Varying a nanobody against BolA-like protein 2

The target is BolA-like protein 2 from Cyclorrhapha: MTQPNNRPGFITNSRLVPPAHTFGKKKTPKMSKYTAKYLEDKLKEQLQAQHVQVTDESDGCGGKFSVVIVSEAFKNKTLLQKHRLVNSTLAEELKEIHAFSQKSYTPEEWEKVQQQQQ

The starting nanobody, numbered sequentially along its chain: QVQLVESGGALVQPGGSLRLSCAASGFTVSENNMRWYRQAPGKEREWVAYILPKRGFTSYEDSVKGRFTISRDDARNTVYLQMNSLKPEDTAVYYCAKLELTDFGFQISSWGQGTQVTVSS

Predicted structure:
């Protein structure tokens, strides 16, 4: 916090507190033509997924996504192999997406995750 | 020799129902990834519904969810697509496909000649 603020109920939000430390950088992030819905539909189709959840983490600009994918395609695969399969499925899209994280589960792994949350 | 034969396509009025059949030979449908696709005139082929091997989890493209049901009869080695509340935009050639997993996801390895569904007044 570089400046005192006398307003009660101060809401700290990185979008509302523009620091000057990035002066001279690009003003807008790169935009991607891909939406969360598009990625969800493609992942369902290409991996025959039982569950897909795609979150746009870039306030709708399409440059940053996180995904949860449940598919039999991940059976007998290491974490690295799961990531490679997803990345190769989205090879064209990832040329324009700047940040992409994935949690890729077999159905059996997903059942365990859901049971632990119970 | 893998073969897929679709049948059951017809001309039907909006709001009507049809049941498509996909008779398979040369492989066991319950052990394979099976899918229905459709292709409307002048459009790209799009997936409609799929059924996973063994447990038979199903999934649907958004525009048909709640109206279409994919199922299979393991004893007859046949996949079905029950289509209810048909709309003119459902007019297409419907294809049954067998898919195999590749390094780039699931790809069609075999598909049939298709069956025409026409929905019009």
């Amino acid at each position: 916090m570089t400046q005192p603020n006398n307003r009660p109920g101060f809401i700290t939000n990185s979008r509302l507190v523009p620091p000057a430390h990035t002066f001279g950088k690009k003003k807008t992030p790169k935009m991607s033509k891909y939406t969360a819905k598009y990625l969800e539909d493609k992942l369902k189709e290409q991996l025959q997924a039982q569950h897909v959840q795609v979150t746009d983490e870039s306030d709708g600009c399409g440059g940053k996504f996180s995904v949860v994918i449940v598919s039999e395609a991940f059976k007998n695969k290491t974490l690295l192999q799961k990531h490679r399969l997803v990345n190769s499925t989205l090879a064209e899209e990832l040329k324009e997406i700047h940040a992409f994280s994935q949690k890729s589960y077999t159905p059996e792994e997903w059942e365990k995750v859901q049971q632990q949350q119970q | 020799q893998v073969q897929l034969v679709e049948s059951g396509g017809a001309l039907v009025q909006p709001g009507g129902s049809l049941r498509l059949s996909c008779a398979a030979s040369g492989f066991t449908v319950s052990e394979n990834n099976m899918r229905w696709y459709r292709q409307a005139p002048g459009k790209e082929r799009e997936w409609v519904a799929y059924i996973l091997p063994k447990r038979g989890f199903t999934s649907y493209e958004d525009s048909v969810k709640g109206r279409f049901t994919i199922s299979r009869d393991d004893a007859r080695n046949t996949v079905y697509l029950q289509m209810n509340s048909l709309k003119p935009e459902d007019t297409a050639v419907y294809y049954c496909a067998k898919l195999e997993l590749t390094d780039f996801g699931f790809q069609i390895s075999s598909w049939g000649q298709g069956t025409q569904v026409t929905v019009s007044s």

All structures and binding effects described here are computed rather than measured.

The binder's Arg55, in CDR2, has no steady target contact, while Phe104, in CDR3, rests against the target's Ser88. Is R55K/F104Y a neutral change for binding? Yes, it is predicted to be neutral. Lys55 also finds no steady partner, and Tyr104 still meets Ser88, so the swaps appear to preserve what was there. Neither is kept.

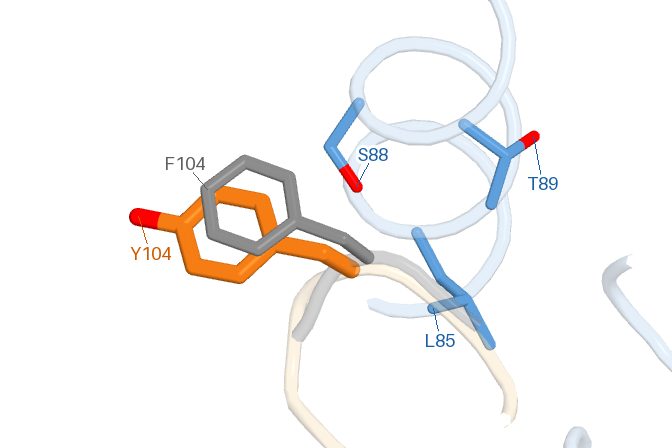
F104Y beside target Leu85, Ser88 and Thr89, with the old side chain in gray, the new one in orange and target residues in blue. The close-ups each come from a single predicted structure, whose polar contacts are dashed; the text goes by what most predictions agree on, which may be fewer bonds.

Asn33, in CDR1, lies against the target's Gln48 and hydrogen bonds to it. What happens to affinity when N33D is introduced? Predicted affinity falls sharply, and the model cannot place the binder reliably. Aspartate is about the size of asparagine, but it is charged and its side chain cannot donate a hydrogen bond, so Gln48 may need a neutral amide opposite it.

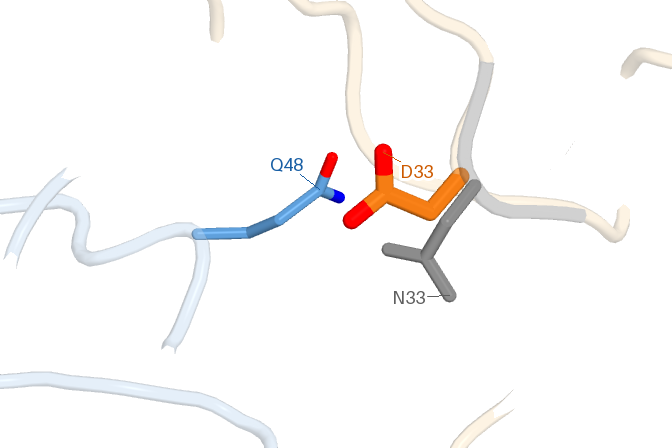
N33D near target Gln48, overlaid on the earlier design's pose.

In CDR3, Phe104 touches target Ser88, and Phe106 covers target Leu47 and Gln48 while making a backbone-to-backbone hydrogen bond with Gln46. Say we engineer in F104Y/F106N: gain, loss or no real change? A large predicted loss, with no dependable bound structure. Trading a broad ring for a small polar group at 106 is the likelier cause, although this design does not separate the mutations.

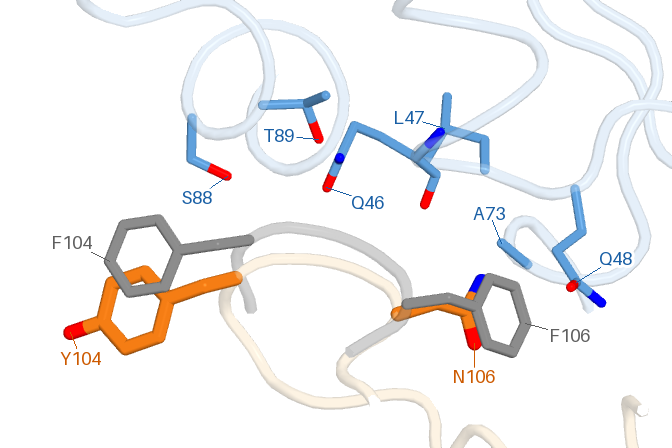
F104Y/F106N overlaid on the earlier pose, with target Gln46, Leu47, Gln48, Ala73, Ser88 and Thr89.

The binder's Arg35 lies along target Glu45 and Gln48, hydrogen bonding to Gln48 and to the Glu45 backbone. Phe57, in CDR2, leans on target Gln50. Would dropping R35H/F57L from the panel mean missing a better binder? No, computed binding declines steeply, and no clear complex emerges. Histidine is probably too short to reach arginine's partners, but either mutation could contribute.

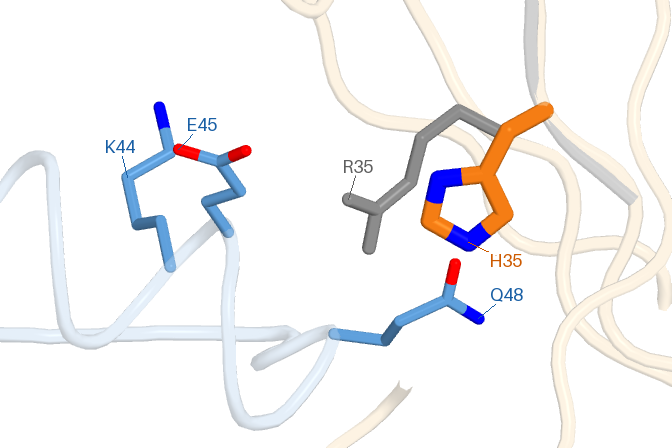
R35H overlaid on the earlier pose, with target Lys44, Glu45 and Gln48.

R35W changes only that arginine, with its bonds to target Glu45 and Gln48. Is it neutral? No, it is predicted to be highly detrimental, leaving the binder's placement uncertain. Bulk seems no substitute for a flexible, positively charged side chain tipped with hydrogen bond donors.

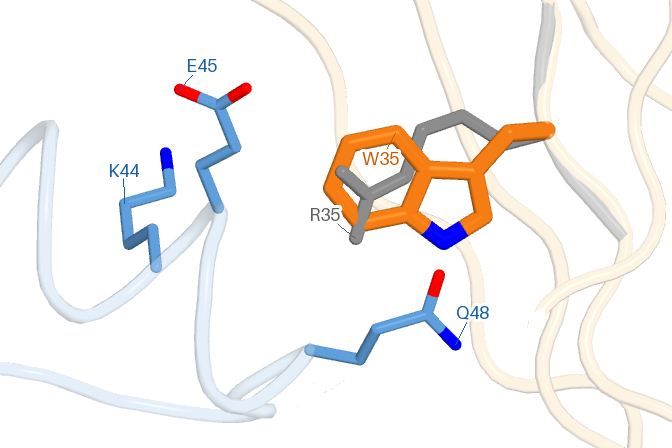
R35W near target Lys44, Glu45 and Gln48, superimposed on the earlier pose.

Tyr50, in CDR2, hydrogen bonds to the target backbone at Lys44 and Ala49 and presses against Gln48. What does Y50P do to affinity? Modelled affinity drops a long way, with no trustworthy binding geometry. Proline cannot supply those bonds and may also distort the binder's strand. The starting nanobody remains the best design so far.

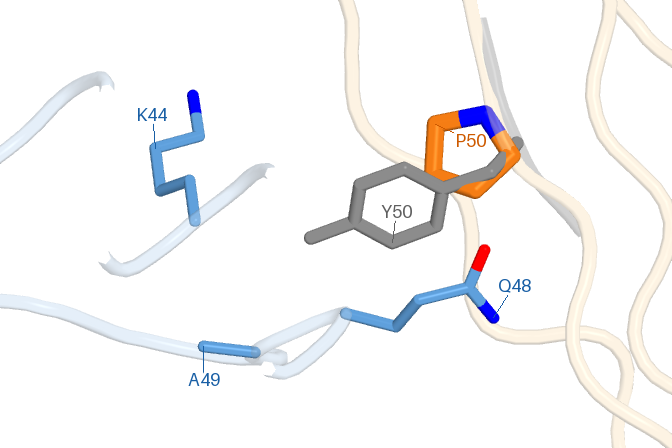
Y50P overlaid on the earlier pose, with target Lys44, Gln48 and Ala49.

The binder's Leu52 sits against target Gln48 and Gln50. Say we make L52T: does binding gain, lose or stay put? It gains in the prediction, and this becomes the best design so far. Thr52 only grazes Gln48, so added contact at this position is not the explanation. A smaller, more polar side chain may simply sit more comfortably beside the glutamines.

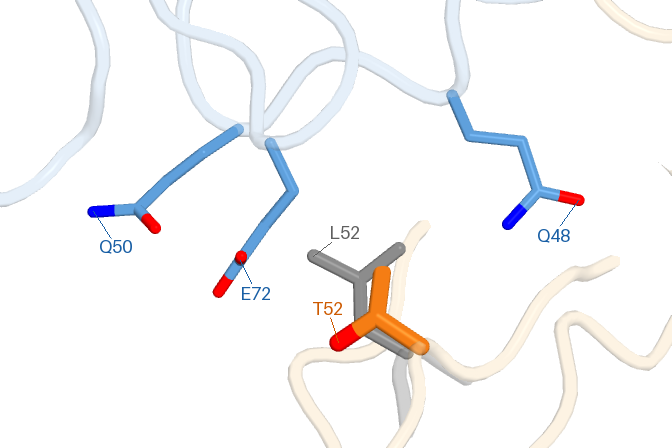
L52T with target Gln48, Gln50 and Glu72.

With Thr52 in place, the binder's Phe57 still leans on target Gln50. Would skipping F57M mean missing a better binder? No, it is expected to bind about the same. Met57 keeps the Gln50 contact, and binder Tyr50 adds a hydrogen bond to the target's Gln48 backbone without evident benefit. A ring seems unnecessary here, but with no improvement, Phe57 stays.

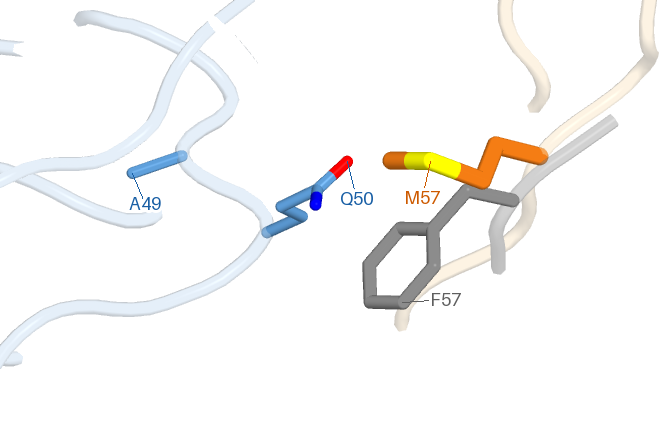
F57M with target Ala49 and Gln50.

The binder's Phe106 now touches target Leu47, Gln48 and Ala73, and its backbone pairs with that of Gln46. Is F106Y a neutral change? No, it is predicted to be beneficial, and it joins L52T in the best design so far. Tyr106 makes the same contacts, so they do not explain the gain. Its hydroxyl may suit the partly polar surroundings while the ring preserves the packing.

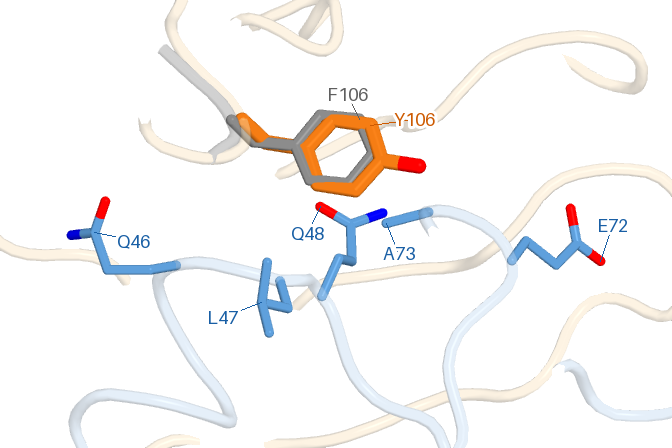
F106Y with target Gln46, Leu47, Gln48, Glu72 and Ala73.

What happens to affinity when Y50L replaces the binder tyrosine that touches target Gln48 and bonds to the Lys44 and Ala49 backbone? Computed affinity falls far below that of the best design so far, and no convincing complex results. Leucine fits a strand much better than proline does, which suggests that losing tyrosine's own features is costly.

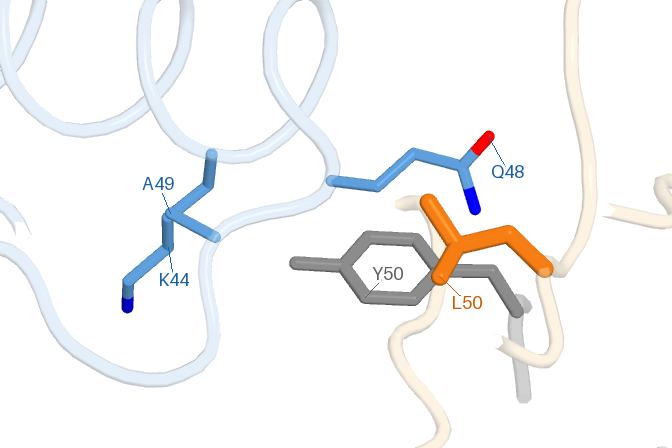
Y50L with target Lys44, Gln48 and Ala49.

The binder's Arg35 still hydrogen bonds to target Gln48 and the Glu45 backbone. Suppose we introduce R35Y: gain, loss or no real change? A heavy predicted loss, without a reliable docked arrangement. Every ring tried here fares badly, consistent with a need for arginine's reach, charge and hydrogen bonding.

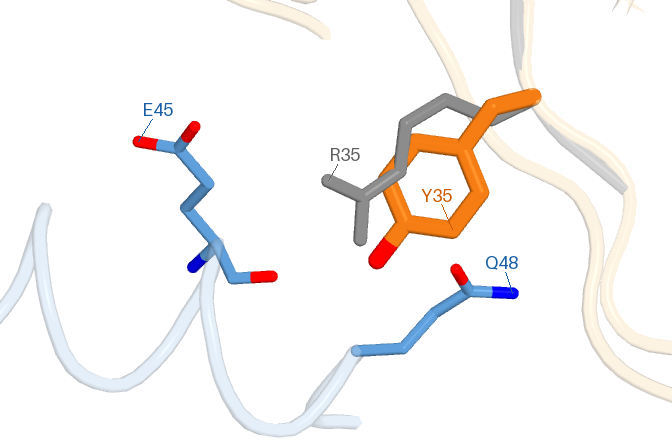
R35Y near target Glu45 and Gln48, superimposed on the earlier pose.

The binder's Tyr106 lies over target Leu47, Gln48 and Ala73, with its backbone bonded to Gln46. Would leaving out Y106Q cost us a better binder? No, modelled binding is much weaker, and the binder's position becomes uncertain. Glutamine could in principle make the same backbone bond, so the missing ring is the likely problem, as it may be with asparagine.

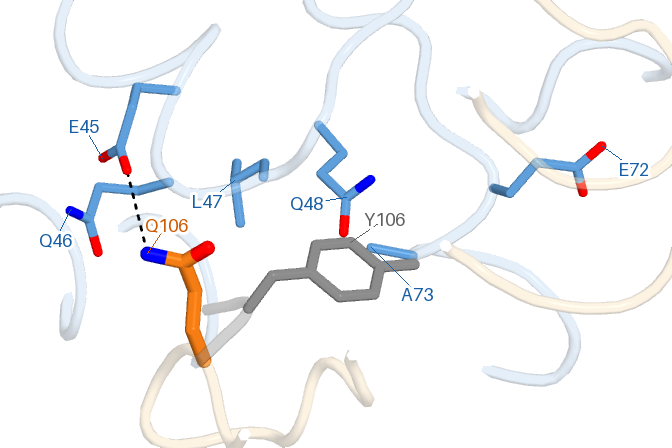
Y106Q with target Glu45, Gln46, Leu47, Gln48, Glu72 and Ala73.

Is Y50I neutral, given that the binder's Tyr50 contacts target Lys44, Gln48 and Ala49? No, it is computed to be strongly detrimental. Ile50 still touches Gln48, but the hydrogen bonds to the Lys44 and Ala49 backbone are gone. Proline, leucine and isoleucine all lack a hydroxyl held out on a ring, which probably explains their shared result.

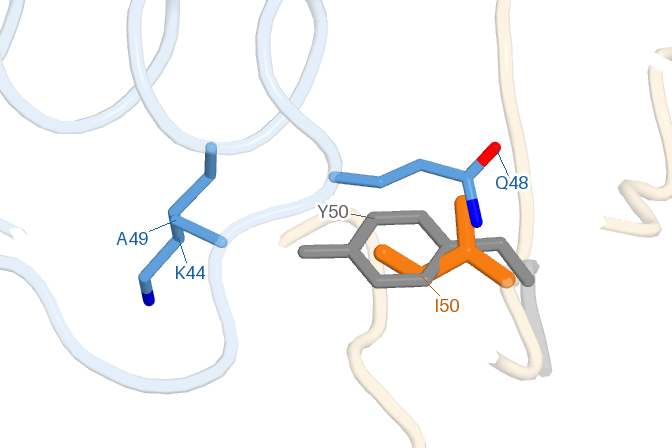
Y50I with target Lys44, Gln48 and Ala49.

Back in CDR1, Asn33 holds target Gln48 through packing and a hydrogen bond. How does affinity respond to N33Y? It falls steeply in the prediction. Tyr33 touches target Gln48 and Glu72, and binder Arg35 gains packing against Gln48. However, Gln48 loses its hydrogen bonds to both position 33 and the backbone of binder Ile51. As with aspartate, disturbing the polar pairing seems costly, even with added contact.

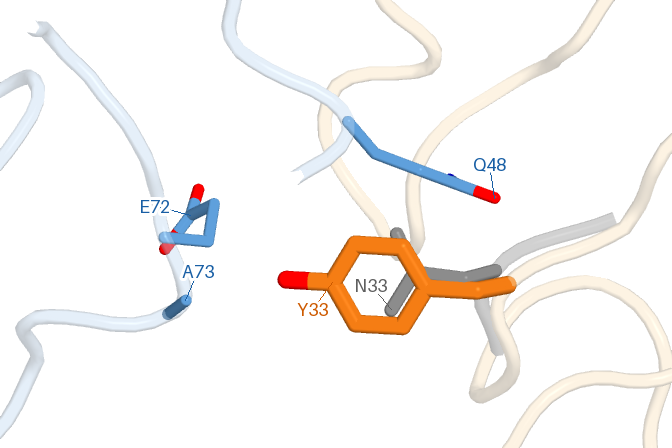
N33Y with target Gln48, Glu72 and Ala73.

In CDR3, Thr102 just brushes target Leu85, and Ile108 has no steady target contact. Say we build T102V/I108V: gain, loss or no real change? A predicted gain, and both mutations enter the best design so far. The valines touch the target no more than their predecessors do, but a backbone hydrogen bond from binder Phe104 to target Thr89 replaces one from binder Asp103 to target Ser88. The loop may settle differently, though neither mutation can be credited alone.

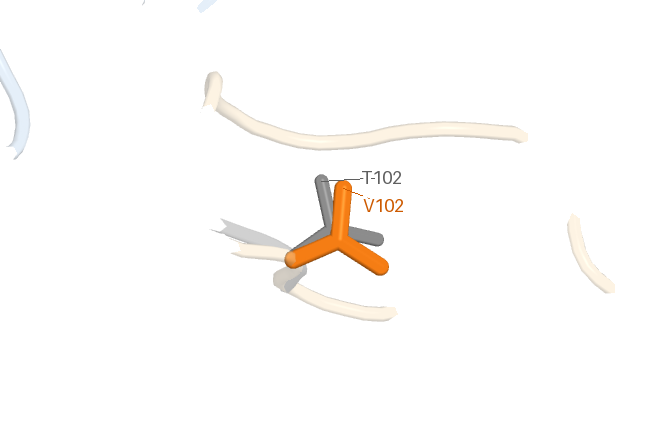
T102V, with no target residue close enough to be drawn.

The binder's Phe104 now rests on target Ser88 and bonds to Thr89 through its backbone. Would passing over F104Y mean missing a better binder? No, predicted binding is about the same, and Phe104 stays. Tyr104 keeps both interactions, so its hydroxyl appears to add little.

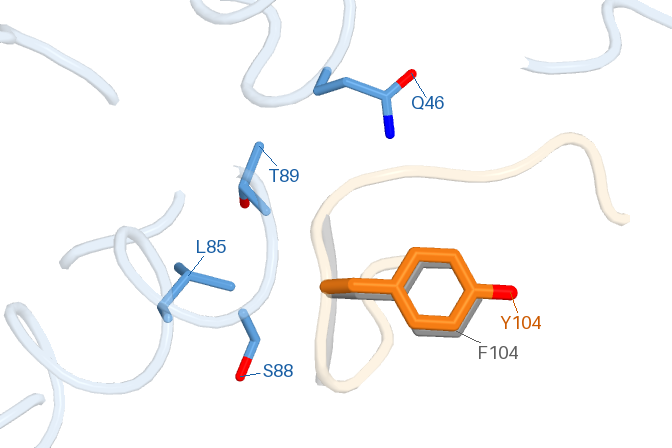
F104Y with target Gln46, Leu85, Ser88 and Thr89.

The best design overall carries L52T/T102V/F106Y/I108V. It has a confidently modelled interface and is predicted to bind far better than the start.

Its sequence: QVQLVESGGALVQPGGSLRLSCAASGFTVSENNMRWYRQAPGKEREWVAYITPKRGFTSYEDSVKGRFTISRDDARNTVYLQMNSLKPEDTAVYYCAKLELVDFGYQVSSWGQGTQVTVSS

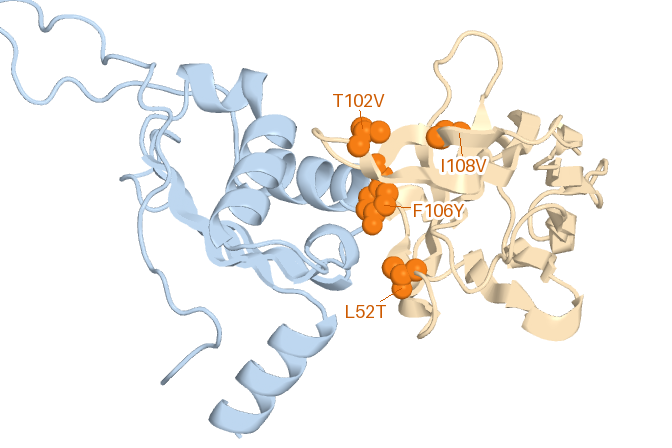
The whole final complex, with the target in pale blue, the binder in pale orange and side chains that differ from the start as orange spheres.

The predictions favor a binder that surrounds the target's Gln48 and hydrogen bonds to the backbone from Lys44 to Ala49. Binder positions 33, 35, 50 and 106 carry that interface. They do best with a small neutral amide at 33, arginine's long reach at 35, tyrosine at 50 and an aromatic ring, preferably tyrosine, at 106.

Around that core, the predictions prefer threonine to leucine at binder position 52 and favor the valine pair at 102 and 108. They accept phenylalanine or methionine at 57, and phenylalanine or tyrosine at 104. They argue against an acid or a bulky ring at 33, rings at 35, proline or aliphatic side chains at 50, and polar amides at 106.